Scientist: The target is a type II toxin-antitoxin system HicB family antitoxin from Euryarchaeota.

Target sequence: MPEVLLNLKIEKLEEGGYLATSEELQGLVAQGRTIAETLEIAQDVARKLIESYQEHGDPLPFDLSETEANTKYSVKIPVGVV

Starting minibinder: SELDELLDELEKKGIISKKFKKKVKEEFKELVKILKKIGGGDEDKAVKYARDILRASLDITVEYLERR

Colleague: Nothing here is measured; every structure and every effect on binding is a model's prediction.

Scientist: What do the binder mutations Leu31 to Ile and Ala56 to Gly do?

Colleague: Predicted affinity increases, so this mutant becomes the template. In helix 2, Leu31 rests against the target's Gln26 and Gly27, whereas Ile only grazes them and Tyr53. In helix 3, residue 56 just brushes the target's Lys48 either way. The contacts don't explain the gain, and neither mutation can be credited alone.

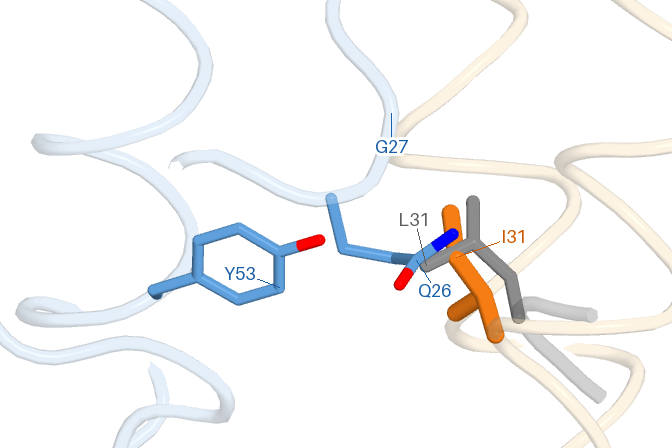
Leu31 to Ile beside target Gln26, Gly27 and Tyr53, with the old side chain gray, the new one orange and target residues blue. Dashes in these pictures mark polar contacts in a single prediction; a bond that most other predictions lack is treated as absent in the text.

Scientist: And Ile34 to Met with Tyr49 to Phe?

Colleague: The mutant is predicted to bind more tightly, and both mutations carry forward. Ile34 meets only the target's Gln26, while the longer Met also reaches Tyr53 and Pro61. Without its hydroxyl, the binder's ring at 49 leaves the target's Asp58, keeps His56 and gains Ser52 and Tyr53. Better nonpolar cover around Tyr53, from either mutation or both, may be the reason.

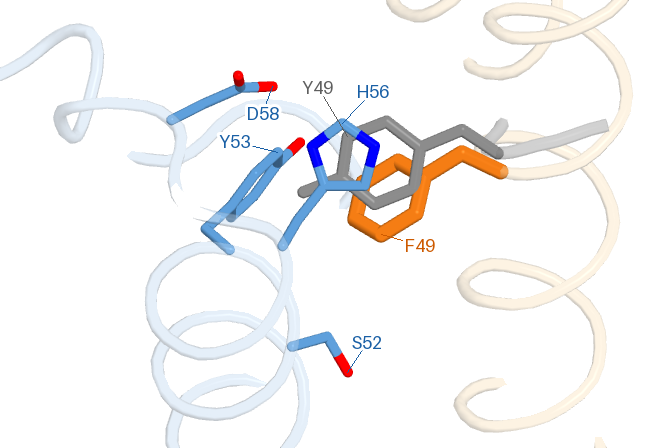
Tyr49 to Phe, with target Ser52, Tyr53, His56 and Asp58.

Scientist: What about Phe20 to Leu and Met34 to Leu?

Colleague: Predicted binding is weaker. In helix 2, Phe20 lies across the target's strand residues Leu19, Val29, Ala30 and Gln31, and Leu misses Ala30. Leu34 gives up the target's Tyr53. Both replacements stay hydrophobic, so lost reach at either site is a plausible cause.

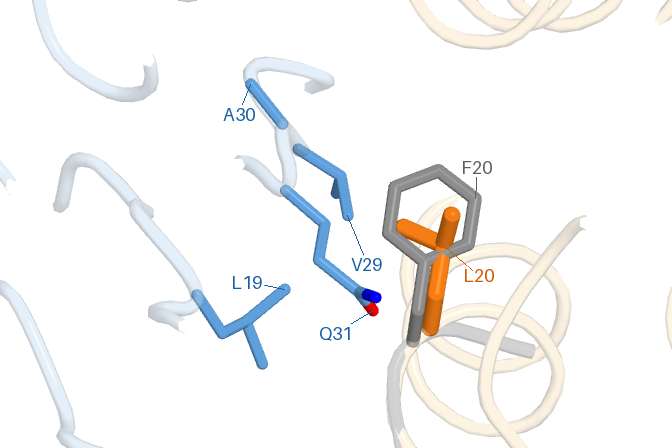
Phe20 to Leu, with target Leu19, Val29, Ala30 and Gln31.

Scientist: How does Ile16 to Leu fare with Ile31 to Met?

Colleague: It scores level with the template, which stays. Leu16, in a binder loop, settles against the target's Gln31, and Met31 against Gln26, Gly27 and Tyr53, where the isoleucines make only glancing contact. Closer contact here brings no predicted gain.

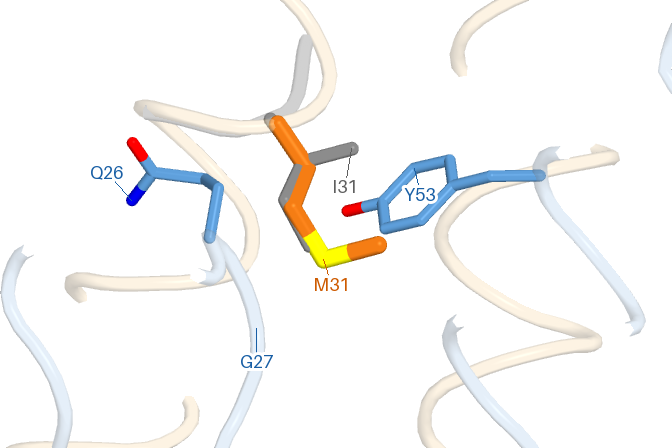
Ile31 to Met, with target Gln26, Gly27 and Tyr53.

Scientist: Suppose Ser17 goes to Tyr and Phe49 to Leu?

Colleague: The pair is predicted to be harmless, with no gain to keep. In the binder's loop, Tyr17 loses serine's side-chain hydrogen bond to the target's Gln31, retains the backbone one, and leans on Leu13 and Gly17. Leu49 holds the target's His56 but lets go of Ser52 and Tyr53. A gain at one site could be masking a loss at the other.

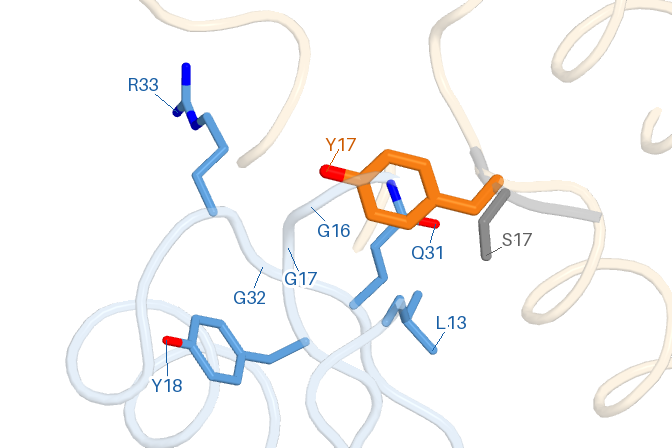
Ser17 to Tyr, with target residues including Leu13, Gly17 and Gln31.

Scientist: What does Glu30 to Phe do alone?

Colleague: Predicted affinity is essentially unchanged. The ring, on helix 2, covers the target's Gln26, which Glu30 hardly reaches, but the binder's Glu27 loses its hydrogen bond to that glutamine. The effects may cancel.

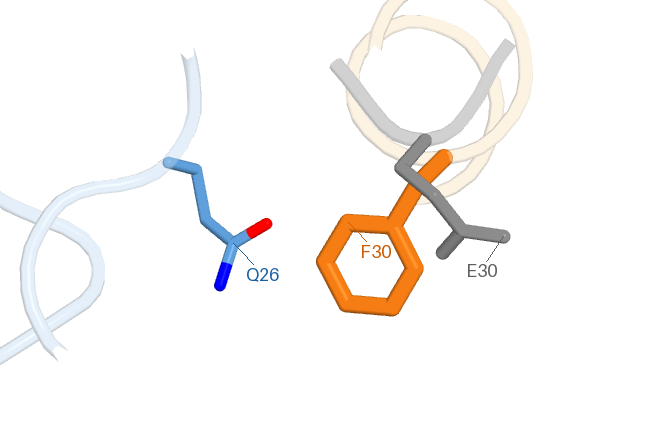
Glu30 to Phe, with target Gln26.

Scientist: And Glu27 to Asp together with Phe49 to Leu?

Colleague: This mutant scores below the template. Glu27 hydrogen-bonds to the target's Gln26 and the Gly27 backbone, and lies against Val29. Asp, a carbon shorter, keeps only the interactions with Gly27. Leu49 again loses the target's Ser52 and Tyr53. Its earlier tolerance casts suspicion on Asp27, though Tyr17 may have compensated then.

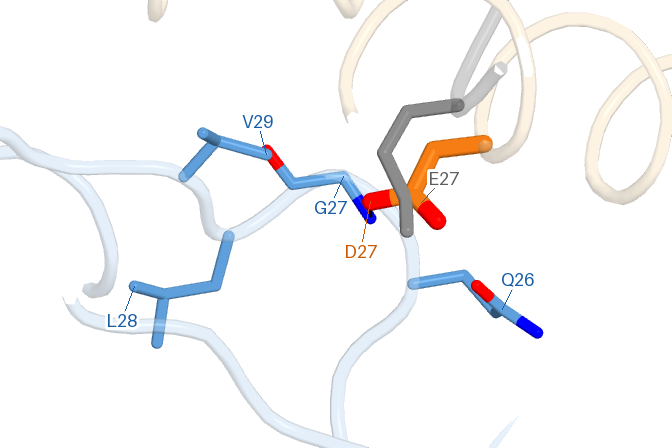
Glu27 to Asp, with target Gln26, Gly27, Leu28 and Val29.

Scientist: What happens with Phe20 to Gln?

Colleague: Predicted binding is far weaker. The mutant cannot be placed reliably on the target, so its contacts are unknown. The target's Leu19, Val29 and Ala30 form a nonpolar patch, and a polar amide is probably a poor substitute for the ring covering it.

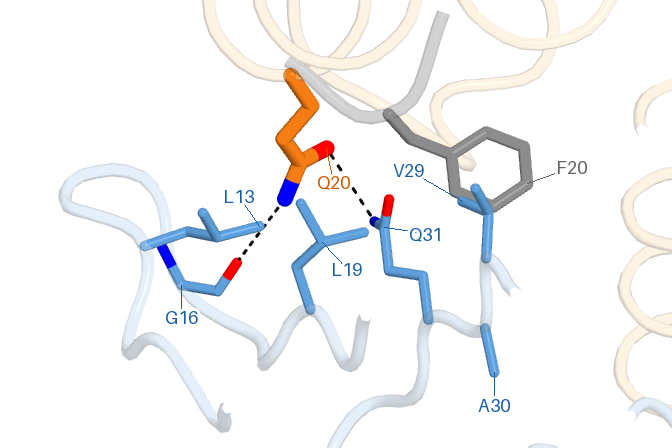
Phe20 to Gln, with target residues including Leu19, Val29, Ala30 and Gln31.

Scientist: How about Ile15 to Leu?

Colleague: It is predicted to be harmless, and the template stands. This loop residue hydrogen-bonds to the target's Gln31 through its backbone, which either side chain allows.

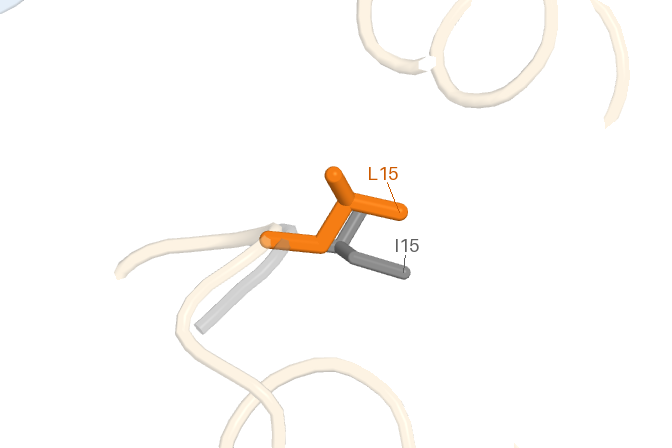
Ile15 to Leu, with no target residue close enough to be drawn.

Scientist: What of Ser17 to Pro with Lys19 to Leu?

Colleague: Predicted affinity decreases sharply. Pro17 touches the target's Glu15 and Gln31 but, having neither a hydroxyl nor a backbone NH, loses serine's hydrogen bonds to Gln31. In helix 2, replacing Lys19 preserves contact with the target's Leu13 and Leu19 but removes the salt bridge to Glu11. Either polar loss could be responsible.

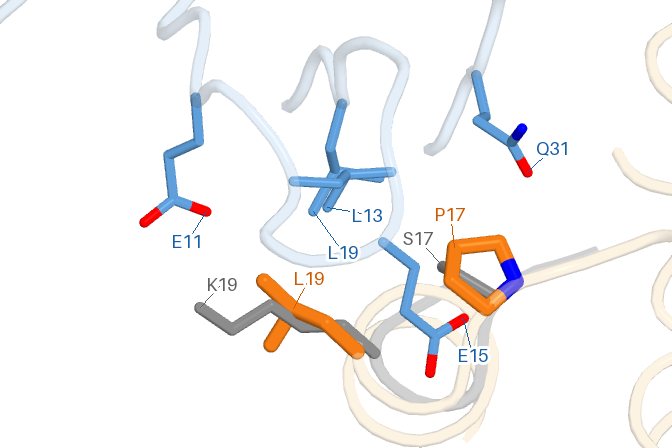
Ser17 to Pro and Lys19 to Leu, with target Glu11, Leu13, Glu15, Leu19 and Gln31.

Scientist: And Tyr64 to Arg?

Colleague: The mutant scores above the template and replaces it. Tyr64, in helix 3, lies along the target's helical Glu40, Ile41 and Asp44, hydrogen-bonding to Asp44. Arg forms salt bridges with both acids while keeping the Ile41 contact and the backbone hydrogen bond to the target's Arg33. A long, positive side chain appears to suit this acidic surface.

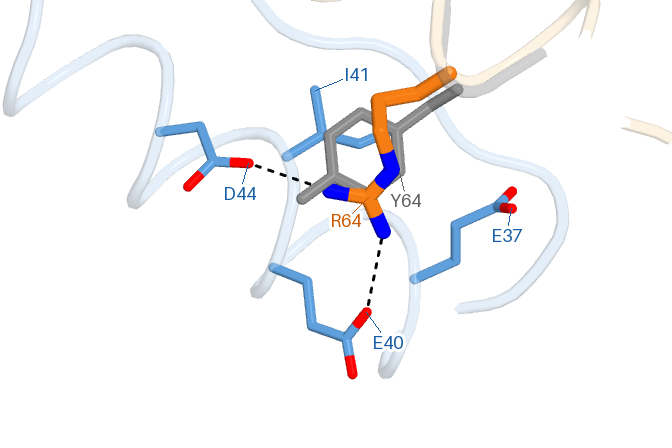
Tyr64 to Arg, with target Glu37, Glu40, Ile41 and Asp44.

Scientist: What about Glu30 to Ser and Thr61 to Tyr?

Colleague: Together they are predicted to be very harmful. Ser30 trades side-chain packing for a hydrogen bond with the target's Gln26. In helix 3, Thr61 only skims the target, whereas Tyr presses against Ala30, Gln31 and Ile41 and hydrogen-bonds to the Gln31 backbone. Meanwhile, the binder's Ser17 loses its backbone bond to Gln31, and its Glu27 loses Gln26 and Val29. The bulky ring may displace these contacts, though Ser30 could contribute.

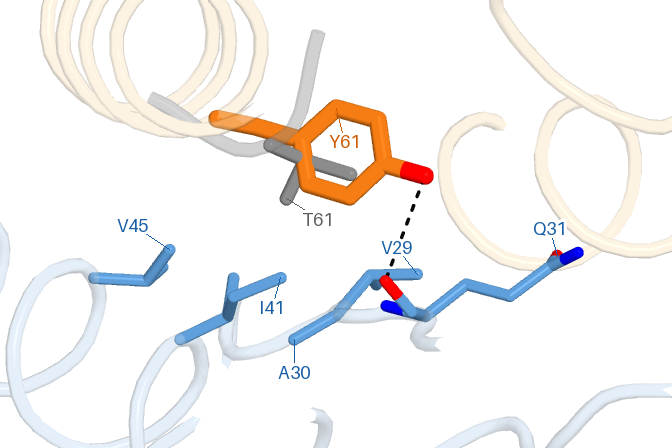
Thr61 to Tyr, with target Val29, Ala30, Gln31, Ile41 and Val45.

Scientist: How does Arg68 to Gln fare?

Colleague: Predicted binding holds steady, so the template keeps Arg. At the binder's C-terminus, Arg68 forms a salt bridge with the target's Glu37 but sits near the like-charged Arg33. Gln sheds both attraction and repulsion, which may balance out.

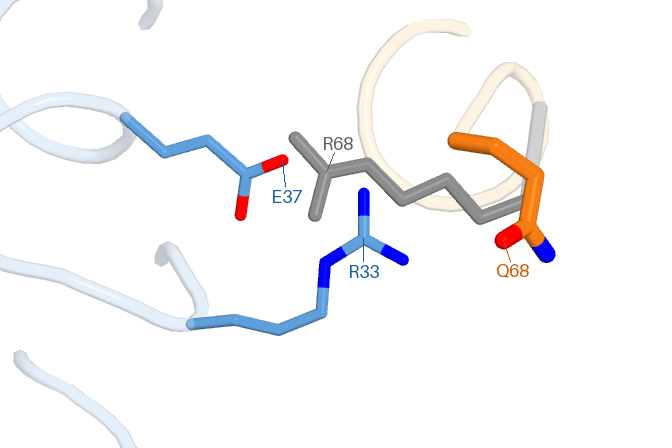
Arg68 to Gln, with target Arg33 and Glu37.

Scientist: And Gly39 to Met?

Colleague: That mutant is predicted to bind more weakly. Gly39, in helix 2, has no lasting target contact, and Met merely grazes the target's Asp58. The binder's Ile38 loses Asp58, and its Leu65 loses a backbone hydrogen bond to Arg33. Glycine may permit a backbone shape that Met disfavors.

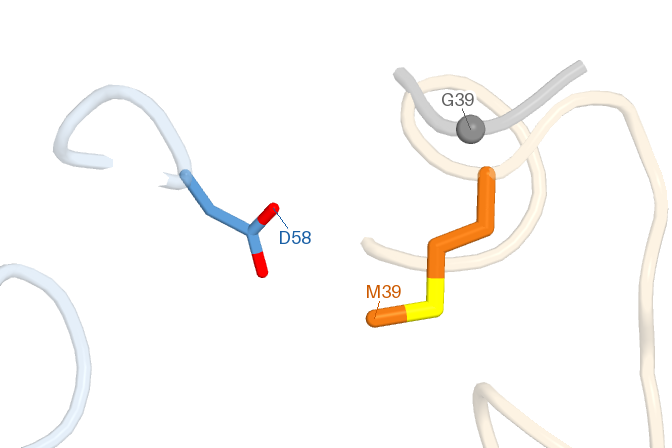
Gly39 to Met, with target Asp58.

Scientist: What does Glu27 to Asp do with Ile60 to Thr?

Colleague: It scores far below the template. Asp27 again falls short of the target's Gln26 and Val29. In helix 3, Ile60 nestles against the target's Asp44, Val45 and Lys48. Thr still touches Asp44 and Val45 and hydrogen-bonds to Lys48, but offers less nonpolar surface. Both mutations may contribute.

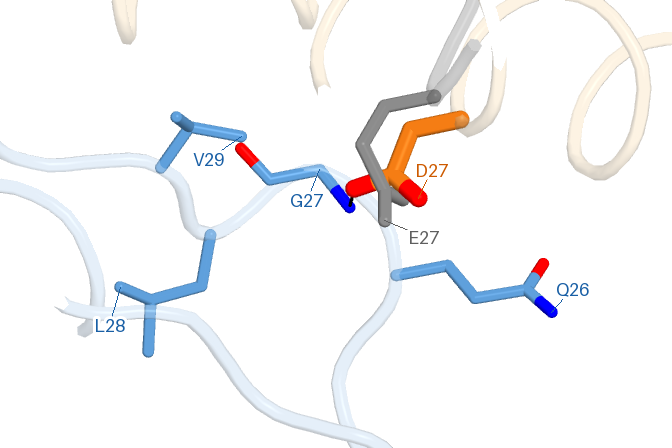
Glu27 to Asp, with target Gln26, Gly27, Leu28 and Val29.

Scientist: And Ile31 to Leu with Ile60 to Glu?

Colleague: Predicted affinity decreases steeply. Leu31 restores the starting residue, adding the target's Gly27 to its Gln26 contact. Glu60 gains a salt bridge to the target's Lys48, but puts negative charge beside Asp44 and against nonpolar Val45. The binder's Arg64 also loses its backbone bond to Arg33. Glu60 seems the likelier cause, though it isn't tested alone.

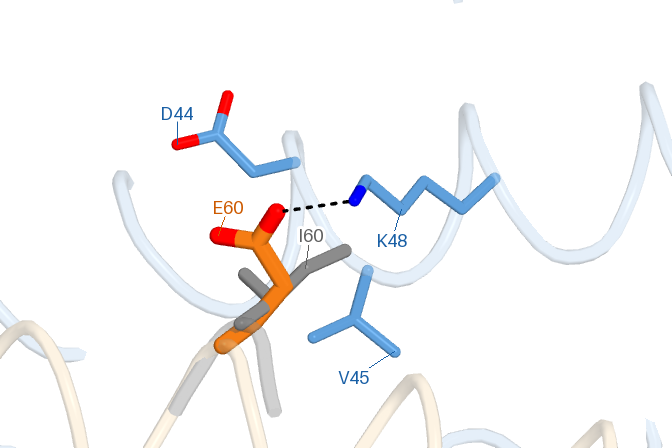
Ile60 to Glu, with target Asp44, Val45 and Lys48.

Scientist: Which design comes out best?

Colleague: The template carrying Leu31 to Ile, Ile34 to Met, Tyr49 to Phe, Ala56 to Gly and Tyr64 to Arg. It is predicted to bind far more tightly than the starting design, with a confidently modelled interface.

Its sequence: SELDELLDELEKKGIISKKFKKKVKEEFKEIVKMLKKIGGGDEDKAVKFARDILRGSLDITVERLERR

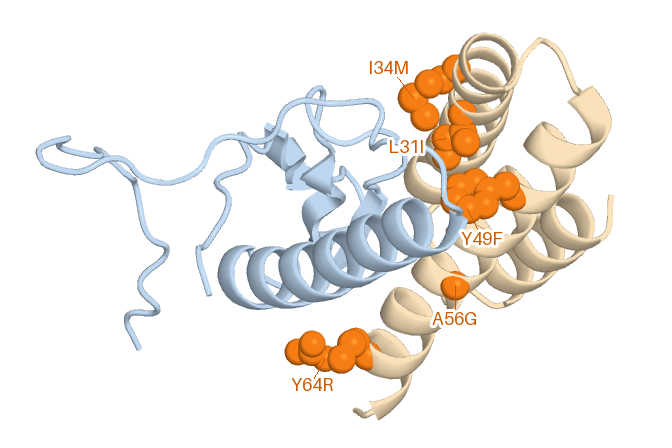
The final complex, with the target pale blue, the binder pale orange and side chains that differ from the start as orange spheres.

Scientist: So what does this target want from a binder?

Colleague: The predictions most clearly favor a large hydrophobic ring at binder position 20, over the target's Leu19 and Val29, and Arg at 64, pairing with its Glu40 and Asp44. With less certainty, because these were changed in pairs, they favor binder Met34 and Phe49 around the target's Tyr53, nonpolar Ile60 against its Val45, and the full length of Glu27 to reach its Gln26. They also support keeping binder Lys19 opposite the target's Glu11, and a residue at 17 whose backbone can hydrogen-bond to its Gln31.

On the binder, the predictions argue against Gln at 20 and Met at 39 and, more tentatively, Pro at 17, bulk at 61 and polar residues at 60. Added contacts often bring no predicted benefit, especially when existing ones are lost.